Designing a minibinder against a Veg family protein

The starting design is a 92-residue minibinder that lays its first two helices against strands and a loop of its target, a Veg family protein from Clostridia.

Target sequence: MSEQVTLIKIKQDIEDCLGRKVLLKTNKGKRKVKVNEGVIQFAYPSVFTVKIINGLDLERTVSYSYSDILTETVELTVCGNPNYIL

Starting design: QKPSLSEVRTVLNALKDQPENLADFILDLIEMGQMSEEVIQLIIDAIKDTFSSKREQYRFLKKLRNKAKRSGSPDEPKLLYYIKKLMKLVSQ

Backbone model:
Amino acid sequence: MSEQVTLIKIKQDIEDCLGRKVLLKTNKGKRKVKVNEGVIQFAYPSVFTVKIINGLDLERTVSYSYSDILTETVELTVCGNPNYIL
Amino acid sequence: QKPSLSEVRTVLNALKDQPENLADFILDLIEMGQMSEEVIQLIIDAIKDTFSSKREQYRFLKKLRNKAKRSGSPDEPKLLYYIKKLMKLVSQ
């Protein structure tokens, strides 16, 4: 399967999960894995946003490309369905 | 789905440590037809925040132009038009 077809599927999966609560795992290099809870908020043609909901006083939005999912720089798991990994 | 200016600012700020994703988002904004004067200024601000010298800012925009040319996008003329405009504004 070509890289372009895989990115299209990833983008479509993100679009289908707009508004869903997710666990966001990021690899910070050298085994520094960060896990945050958030909501997929917006999807753009090349990037998407997640609103982090674990913050106490500060609303925080993070953004990644669909390529970041492809390269496993970031992993999203839909909350309430552990078998639904984007 | 039309993003607000506040949302555009937030996403640009989130991407300033991610030059490749910043480039992708700028192309997305052009393709979505979101290049108002206010959005253009937010993009210029983000480029200046990401790169401290005018040389690096211009180099980033040259890479963005090359990315637009290689994209195969049917919107390539619009992409190049706005990238050229950004190049002029950064050099001011």

Binder helix 1 runs across target F42, Y44, T61 and S63. Helix 2 covers the target's Y44 to S46 loop and neighboring V47, and hydrogen bonds to target S65 and D68.

Structures and outcomes alike are computed, not measured, with each replacement judged by how a model rates the interface. Each trial modifies the best design so far, called the reference, and is compared with it. Replacements are always in the binder.

Trial 1, T10I in helix 1, ranks lower than the starting design. Isoleucine gives up threonine's hydroxyl for a larger nonpolar surface, but both rest against target T61, so the contacts do not explain the loss.

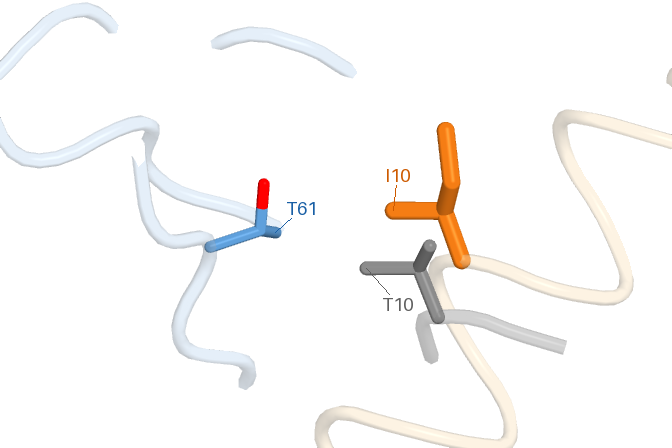
T10I beside target T61, with the old side chain gray, the new one orange and the target's residues blue. Throughout, dashed lines are the polar contacts of just the one model drawn; only those that persist from model to model count as bonds in the text.

Trial 2, E7Q in helix 1, is a predicted gain. Glutamine removes a negative charge and stays against target F42, but lacks glutamate's hydrogen bond to target Y44. That bond appears dispensable, though the source of the gain is unclear. E7Q enters the reference.

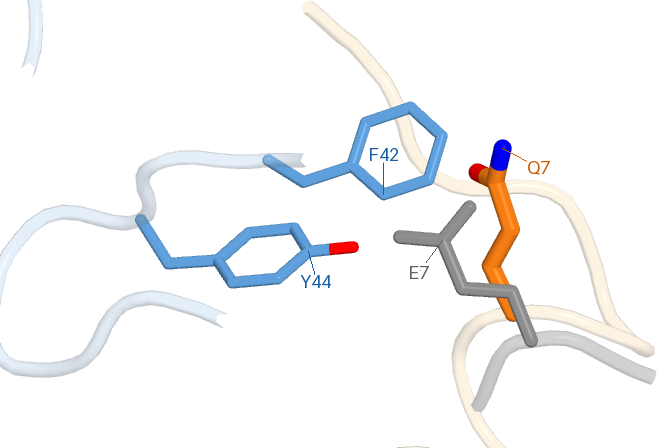
E7Q with target F42 and Y44.

Trial 3 combines A14I in helix 1 with F25E in helix 2 and ranks far lower. In the reference, A14 meets target V62 and F25 lies against target Y44 and V47; the variant cannot be placed reliably. Crowding at position 14 or a charge against a nonpolar patch could each be responsible.

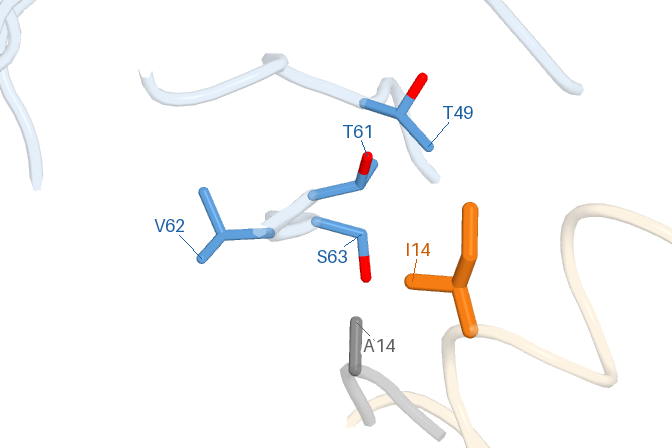
A14I with target T49, T61, V62 and S63.

Trial 4, M32Y in helix 2, brings a large predicted loss. Methionine fits against target Y44 and P45, whereas tyrosine leaves the binder's position uncertain. A flexible chain may follow this loop better than a rigid ring can.

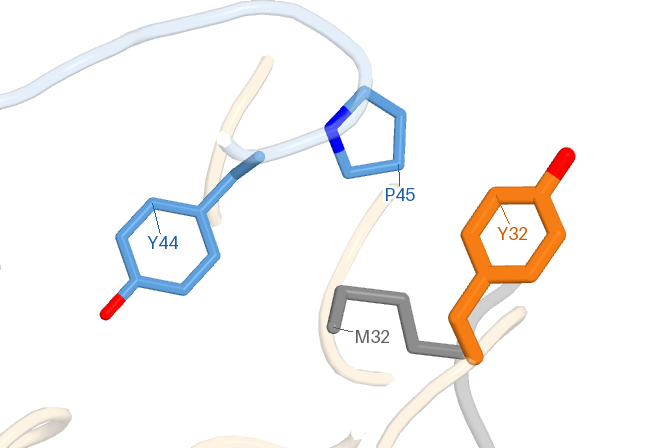
M32Y with target Y44 and P45.

Trial 5 pairs Q7F and A14L in helix 1, and predicted binding is much weaker. The original residues touch target F42 and V62, respectively, and no dependable complex emerges once both are enlarged. As in trial 3, position 14 may lack room, but neither trial isolates it.

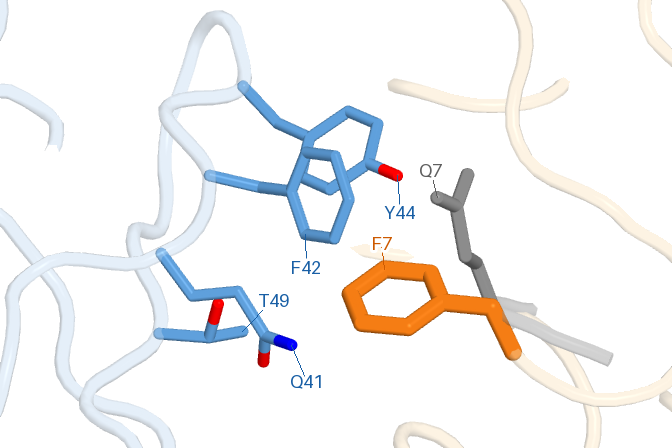
Q7F with target Q41, F42, Y44 and T49.

Trial 6, D24R with M32F in helix 2, is expected to hurt greatly. Arginine reverses the charge at position 24, keeps target S46 and reaches S65. Phenylalanine keeps target P45 but loses Y44. The result fits a dislike of rings at position 32, although arginine may contribute.

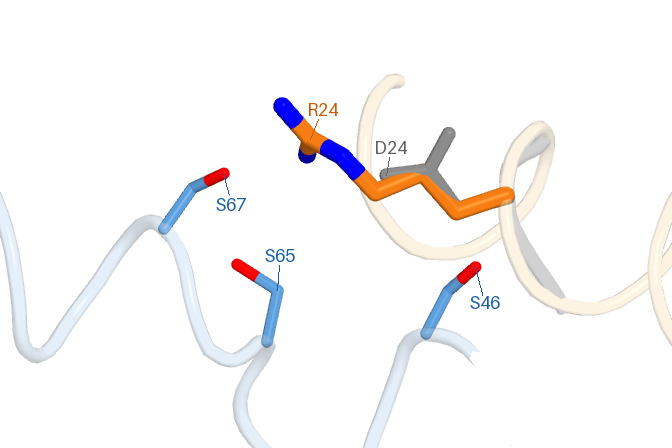
D24R with target S46, S65 and S67.

Trial 7 makes L15M in helix 1 and D24F in helix 2, and ranks lower. Both keep their old partners and reach target V47, with phenylalanine also meeting S65. Elsewhere contacts shift: binder Q7 bonds to target Y44, binder A14 moves from target V62 to T61, and binder P3 and T10 lose their partners. The added bulk may reseat helix 1 less favorably.

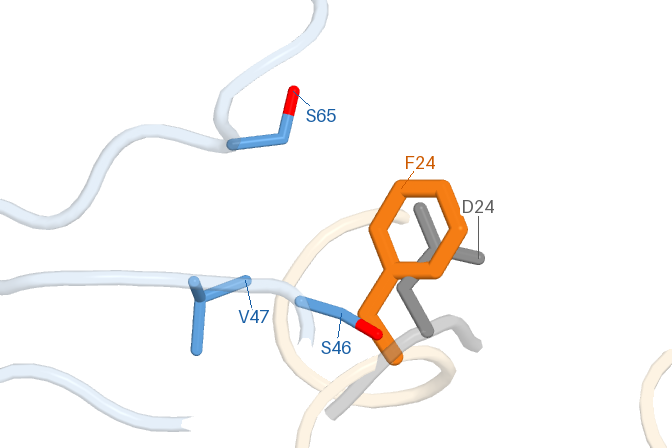
D24F with target S46, V47 and S65.

Trial 8, F25L with D28N in helix 2, gives a large predicted loss. In the reference, F25 covers target Y44 and V47, while D28 hydrogen bonds to the backbone and side chain of target S46. The variant has no trustworthy placement. Both replacements look conservative, yet the ring, the charge or both seem to matter.

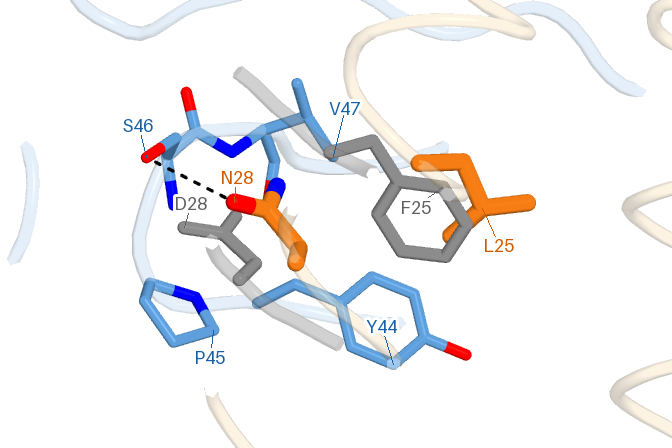
D28N and F25L with target Y44, P45, S46 and V47.

Trial 9 combines T10I and V11T in helix 1 and ranks higher. I10 stays on target T61. Threonine, similar to valine in shape but more polar, keeps target Y44 and adds T49, while binder P3 gains target F42. Since T10I alone was a predicted loss, V11T is the tempting explanation, but it is untested alone and the background now includes Q7. Both replacements are carried forward.

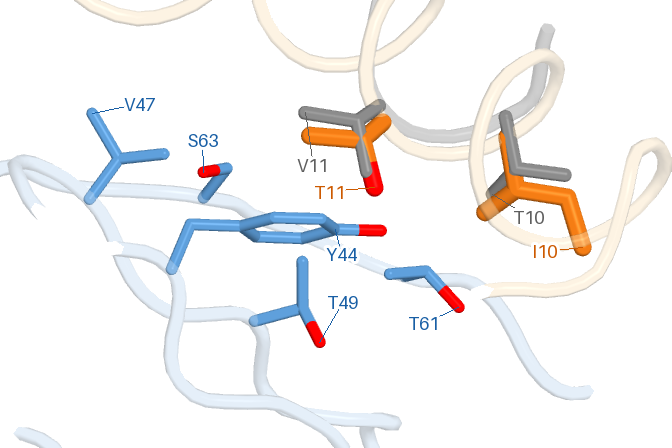
V11T and T10I with target Y44, V47, T49, T61 and S63.

Trial 10, K88I in helix 5, leaves the ranking about level. Neither side chain makes lasting contact with the target, which probably explains why losing the charge matters so little. The reference keeps K88.

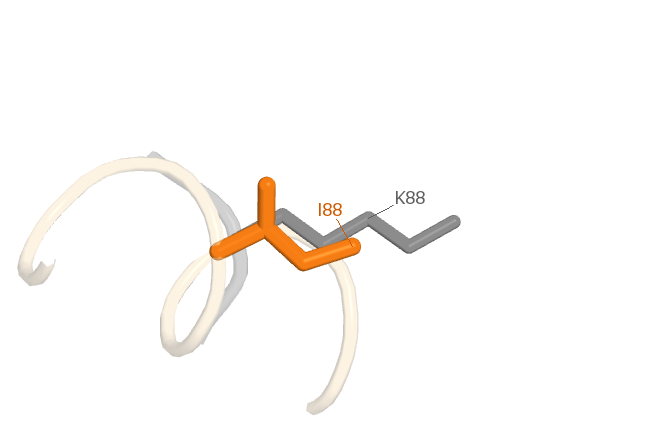
K88I, with no target residue near enough to draw.

Trial 11, Q7E, restores the original helix 1 residue with little predicted effect. Both side chains lie against target F42, and glutamate does not recover its bond to target Y44. Glutamine's earlier advantage may therefore depend on its neighbors. Q7 stays.

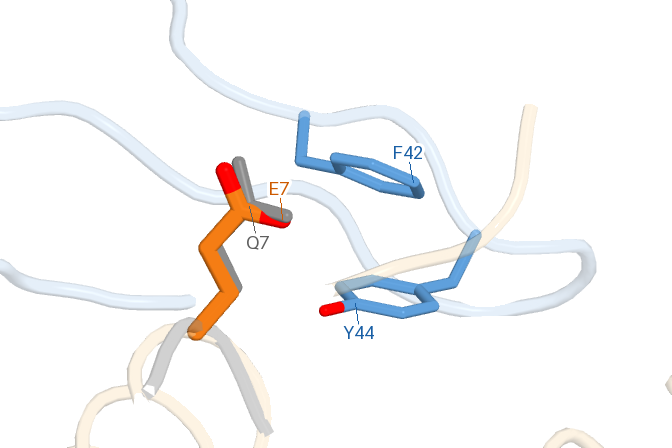
Q7E with target F42 and Y44.

Trial 12 joins Q18K, in the loop after helix 1, to D24L in helix 2, and ranks about the same. Lysine preserves the hydrogen bond to the backbone of target S63 and adds contact with Y64, while leucine stays against target S46. Binder N21 loses its bond to target S65. These changes may offset one another, and neither replacement is kept.

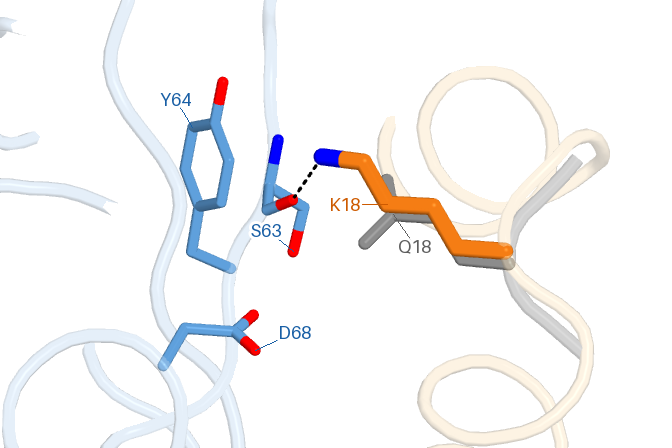
Q18K with target S63, Y64 and D68.

Trial 13, N21F in helix 2, makes predicted binding much weaker. Asparagine hydrogen bonds to target S65 and D68, which phenylalanine's ring cannot do, and the modelled arrangement becomes unreliable. This polar patch seems to need a compact hydrogen-bonding partner.

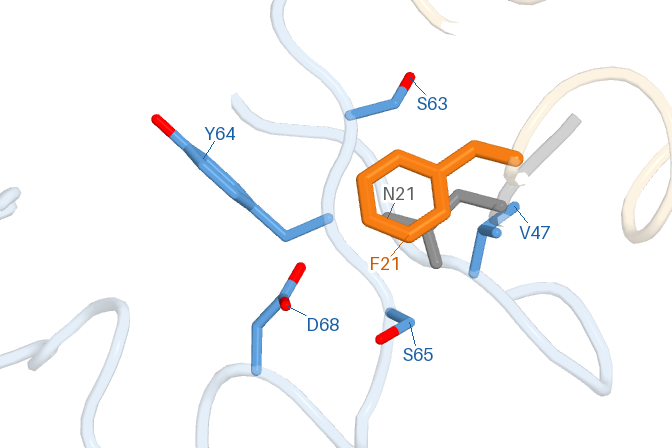
N21F with target V47, S63, Y64, S65 and D68.

Trial 14, L15A in helix 1, is expected neither to help nor to hurt. Leucine rests on target S63, which alanine only grazes. Binder P3 and Q18 lose contacts, while binder Q7 gains target Y44 and binder I10 gains target F42. The interface apparently compensates for the smaller side chain. The reference retains L15.

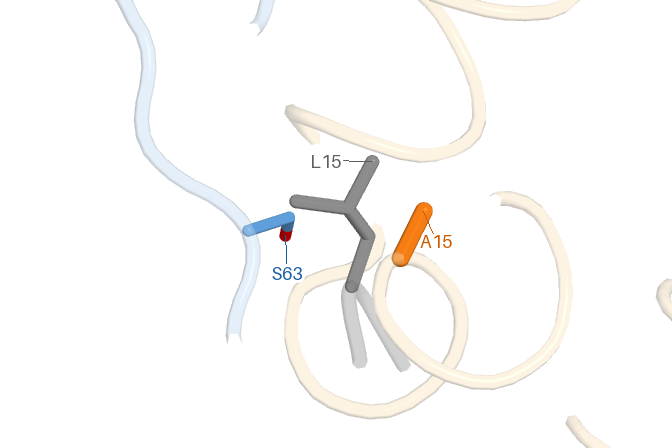
L15A with target S63.

Trial 15, L15S in helix 1 with F25H in helix 2, ranks far lower. Serine forms a hydrogen bond to target S63 and histidine still meets target Y44 and V47, but binder N21 loses its bonds to target S65 and D68. Because alanine is tolerated at position 15, suspicion falls on the more polar ring at 25, though serine may share the blame.

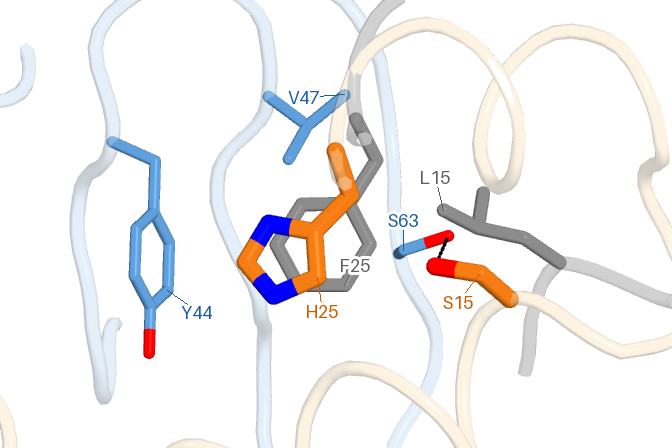
F25H and L15S with target Y44, V47 and S63.

Trial 16, D28E in helix 2, is a large predicted loss. Glutamate keeps aspartate's charge, its contact with target P45 and its hydrogen bonds to target S46. However, binder N21, D24 and M32 lose their links to target S65, S46 and Y44, respectively. One extra methylene may displace the rest of the helix while the local bonds survive.

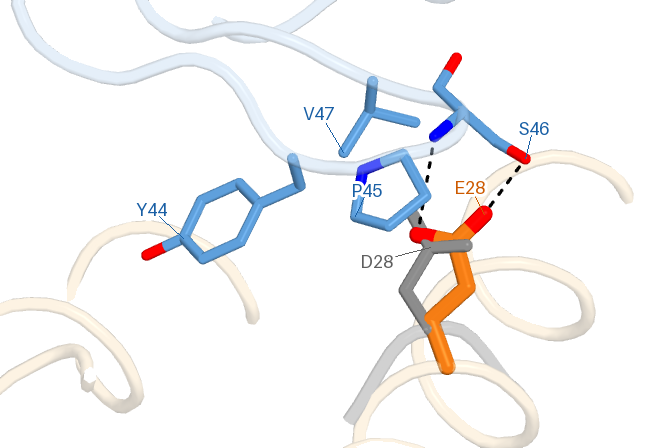
D28E with target Y44, P45, S46 and V47.

Trial 17 makes V8M in helix 1 and D24Q in helix 2, with essentially no predicted change. Position 8 only brushes target Y44 either way. Glutamine adds a hydrogen bond to target S46, and binder T11 adds one to target Y44. Such bonds may merely replace bonds to water. The reference is unchanged.

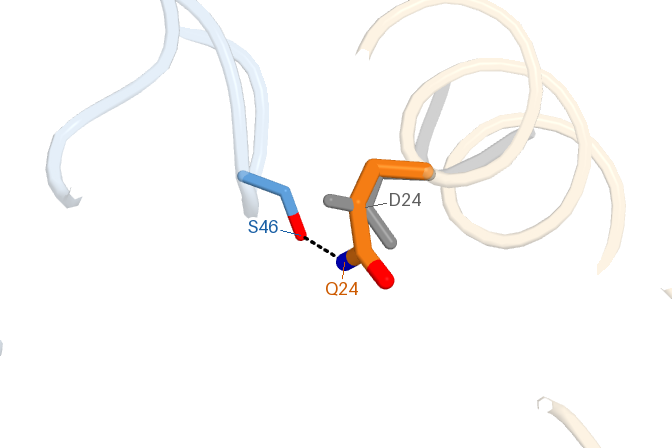
D24Q with target S46.

Trial 18, T11D in helix 1 with Q18G in the following loop, is expected to hurt severely. Aspartate stays against target Y44 and T49 and now hydrogen bonds to both. Glycine, however, gives up the bond to the backbone of target S63, and binder N21 loses target S65 and D68. Burying a charge, loosening the loop or both could account for the result.

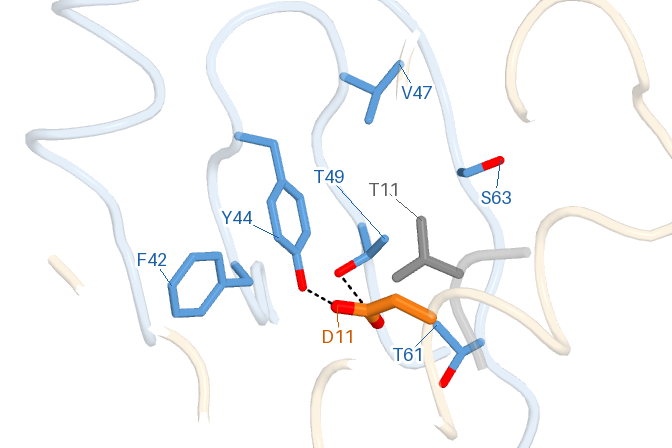
T11D with target F42, Y44, V47, T49, T61 and S63.

The best design overall comes from trial 9 and carries E7Q, T10I and V11T. It ranks higher than the start, and its interface is predicted with confidence.

Final design: QKPSLSQVRITLNALKDQPENLADFILDLIEMGQMSEEVIQLIIDAIKDTFSSKREQYRFLKKLRNKAKRSGSPDEPKLLYYIKKLMKLVSQ

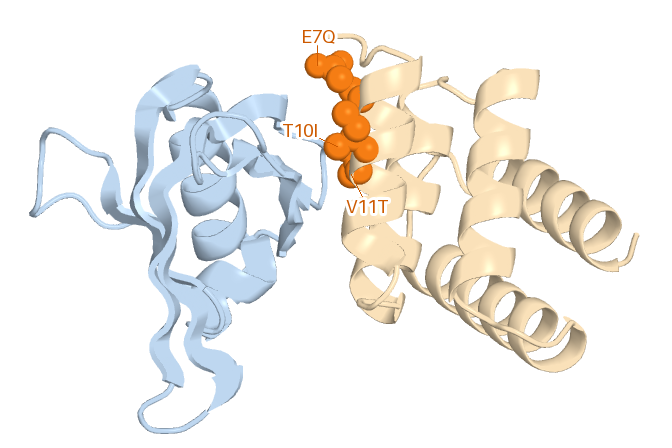
The final complex, with the target pale blue, the binder pale orange and side chains that differ from the start as orange spheres.

Against this target, the predictions favor a closely fitted helix 2. They prefer a small polar N21 for target S65 and D68, a nonpolar aromatic F25 for target Y44 and V47, a short acidic D28 for target S46, and a flexible M32 for target Y44 and P45. Single replacements support the preferences at 21, 28 and 32, while the case for F25 rests on paired ones.

Along helix 1, they favor I10 and T11 together, facing target T61, Y44 and T49, with glutamine or glutamate at position 7 beside target F42. More tentatively, they favor a small residue at 14 and a hydrogen-bond donor at loop position 18 for the backbone of target S63. Binder positions 8, 15, 24 and 88 tolerate some variation. The predictions argue against rings at 21 or 32, a longer acid at 28, and probably polarity at 25 or negative charge at 11. Added contacts alone are not expected to help, especially when they come at the expense of binder N21's hydrogen bonds.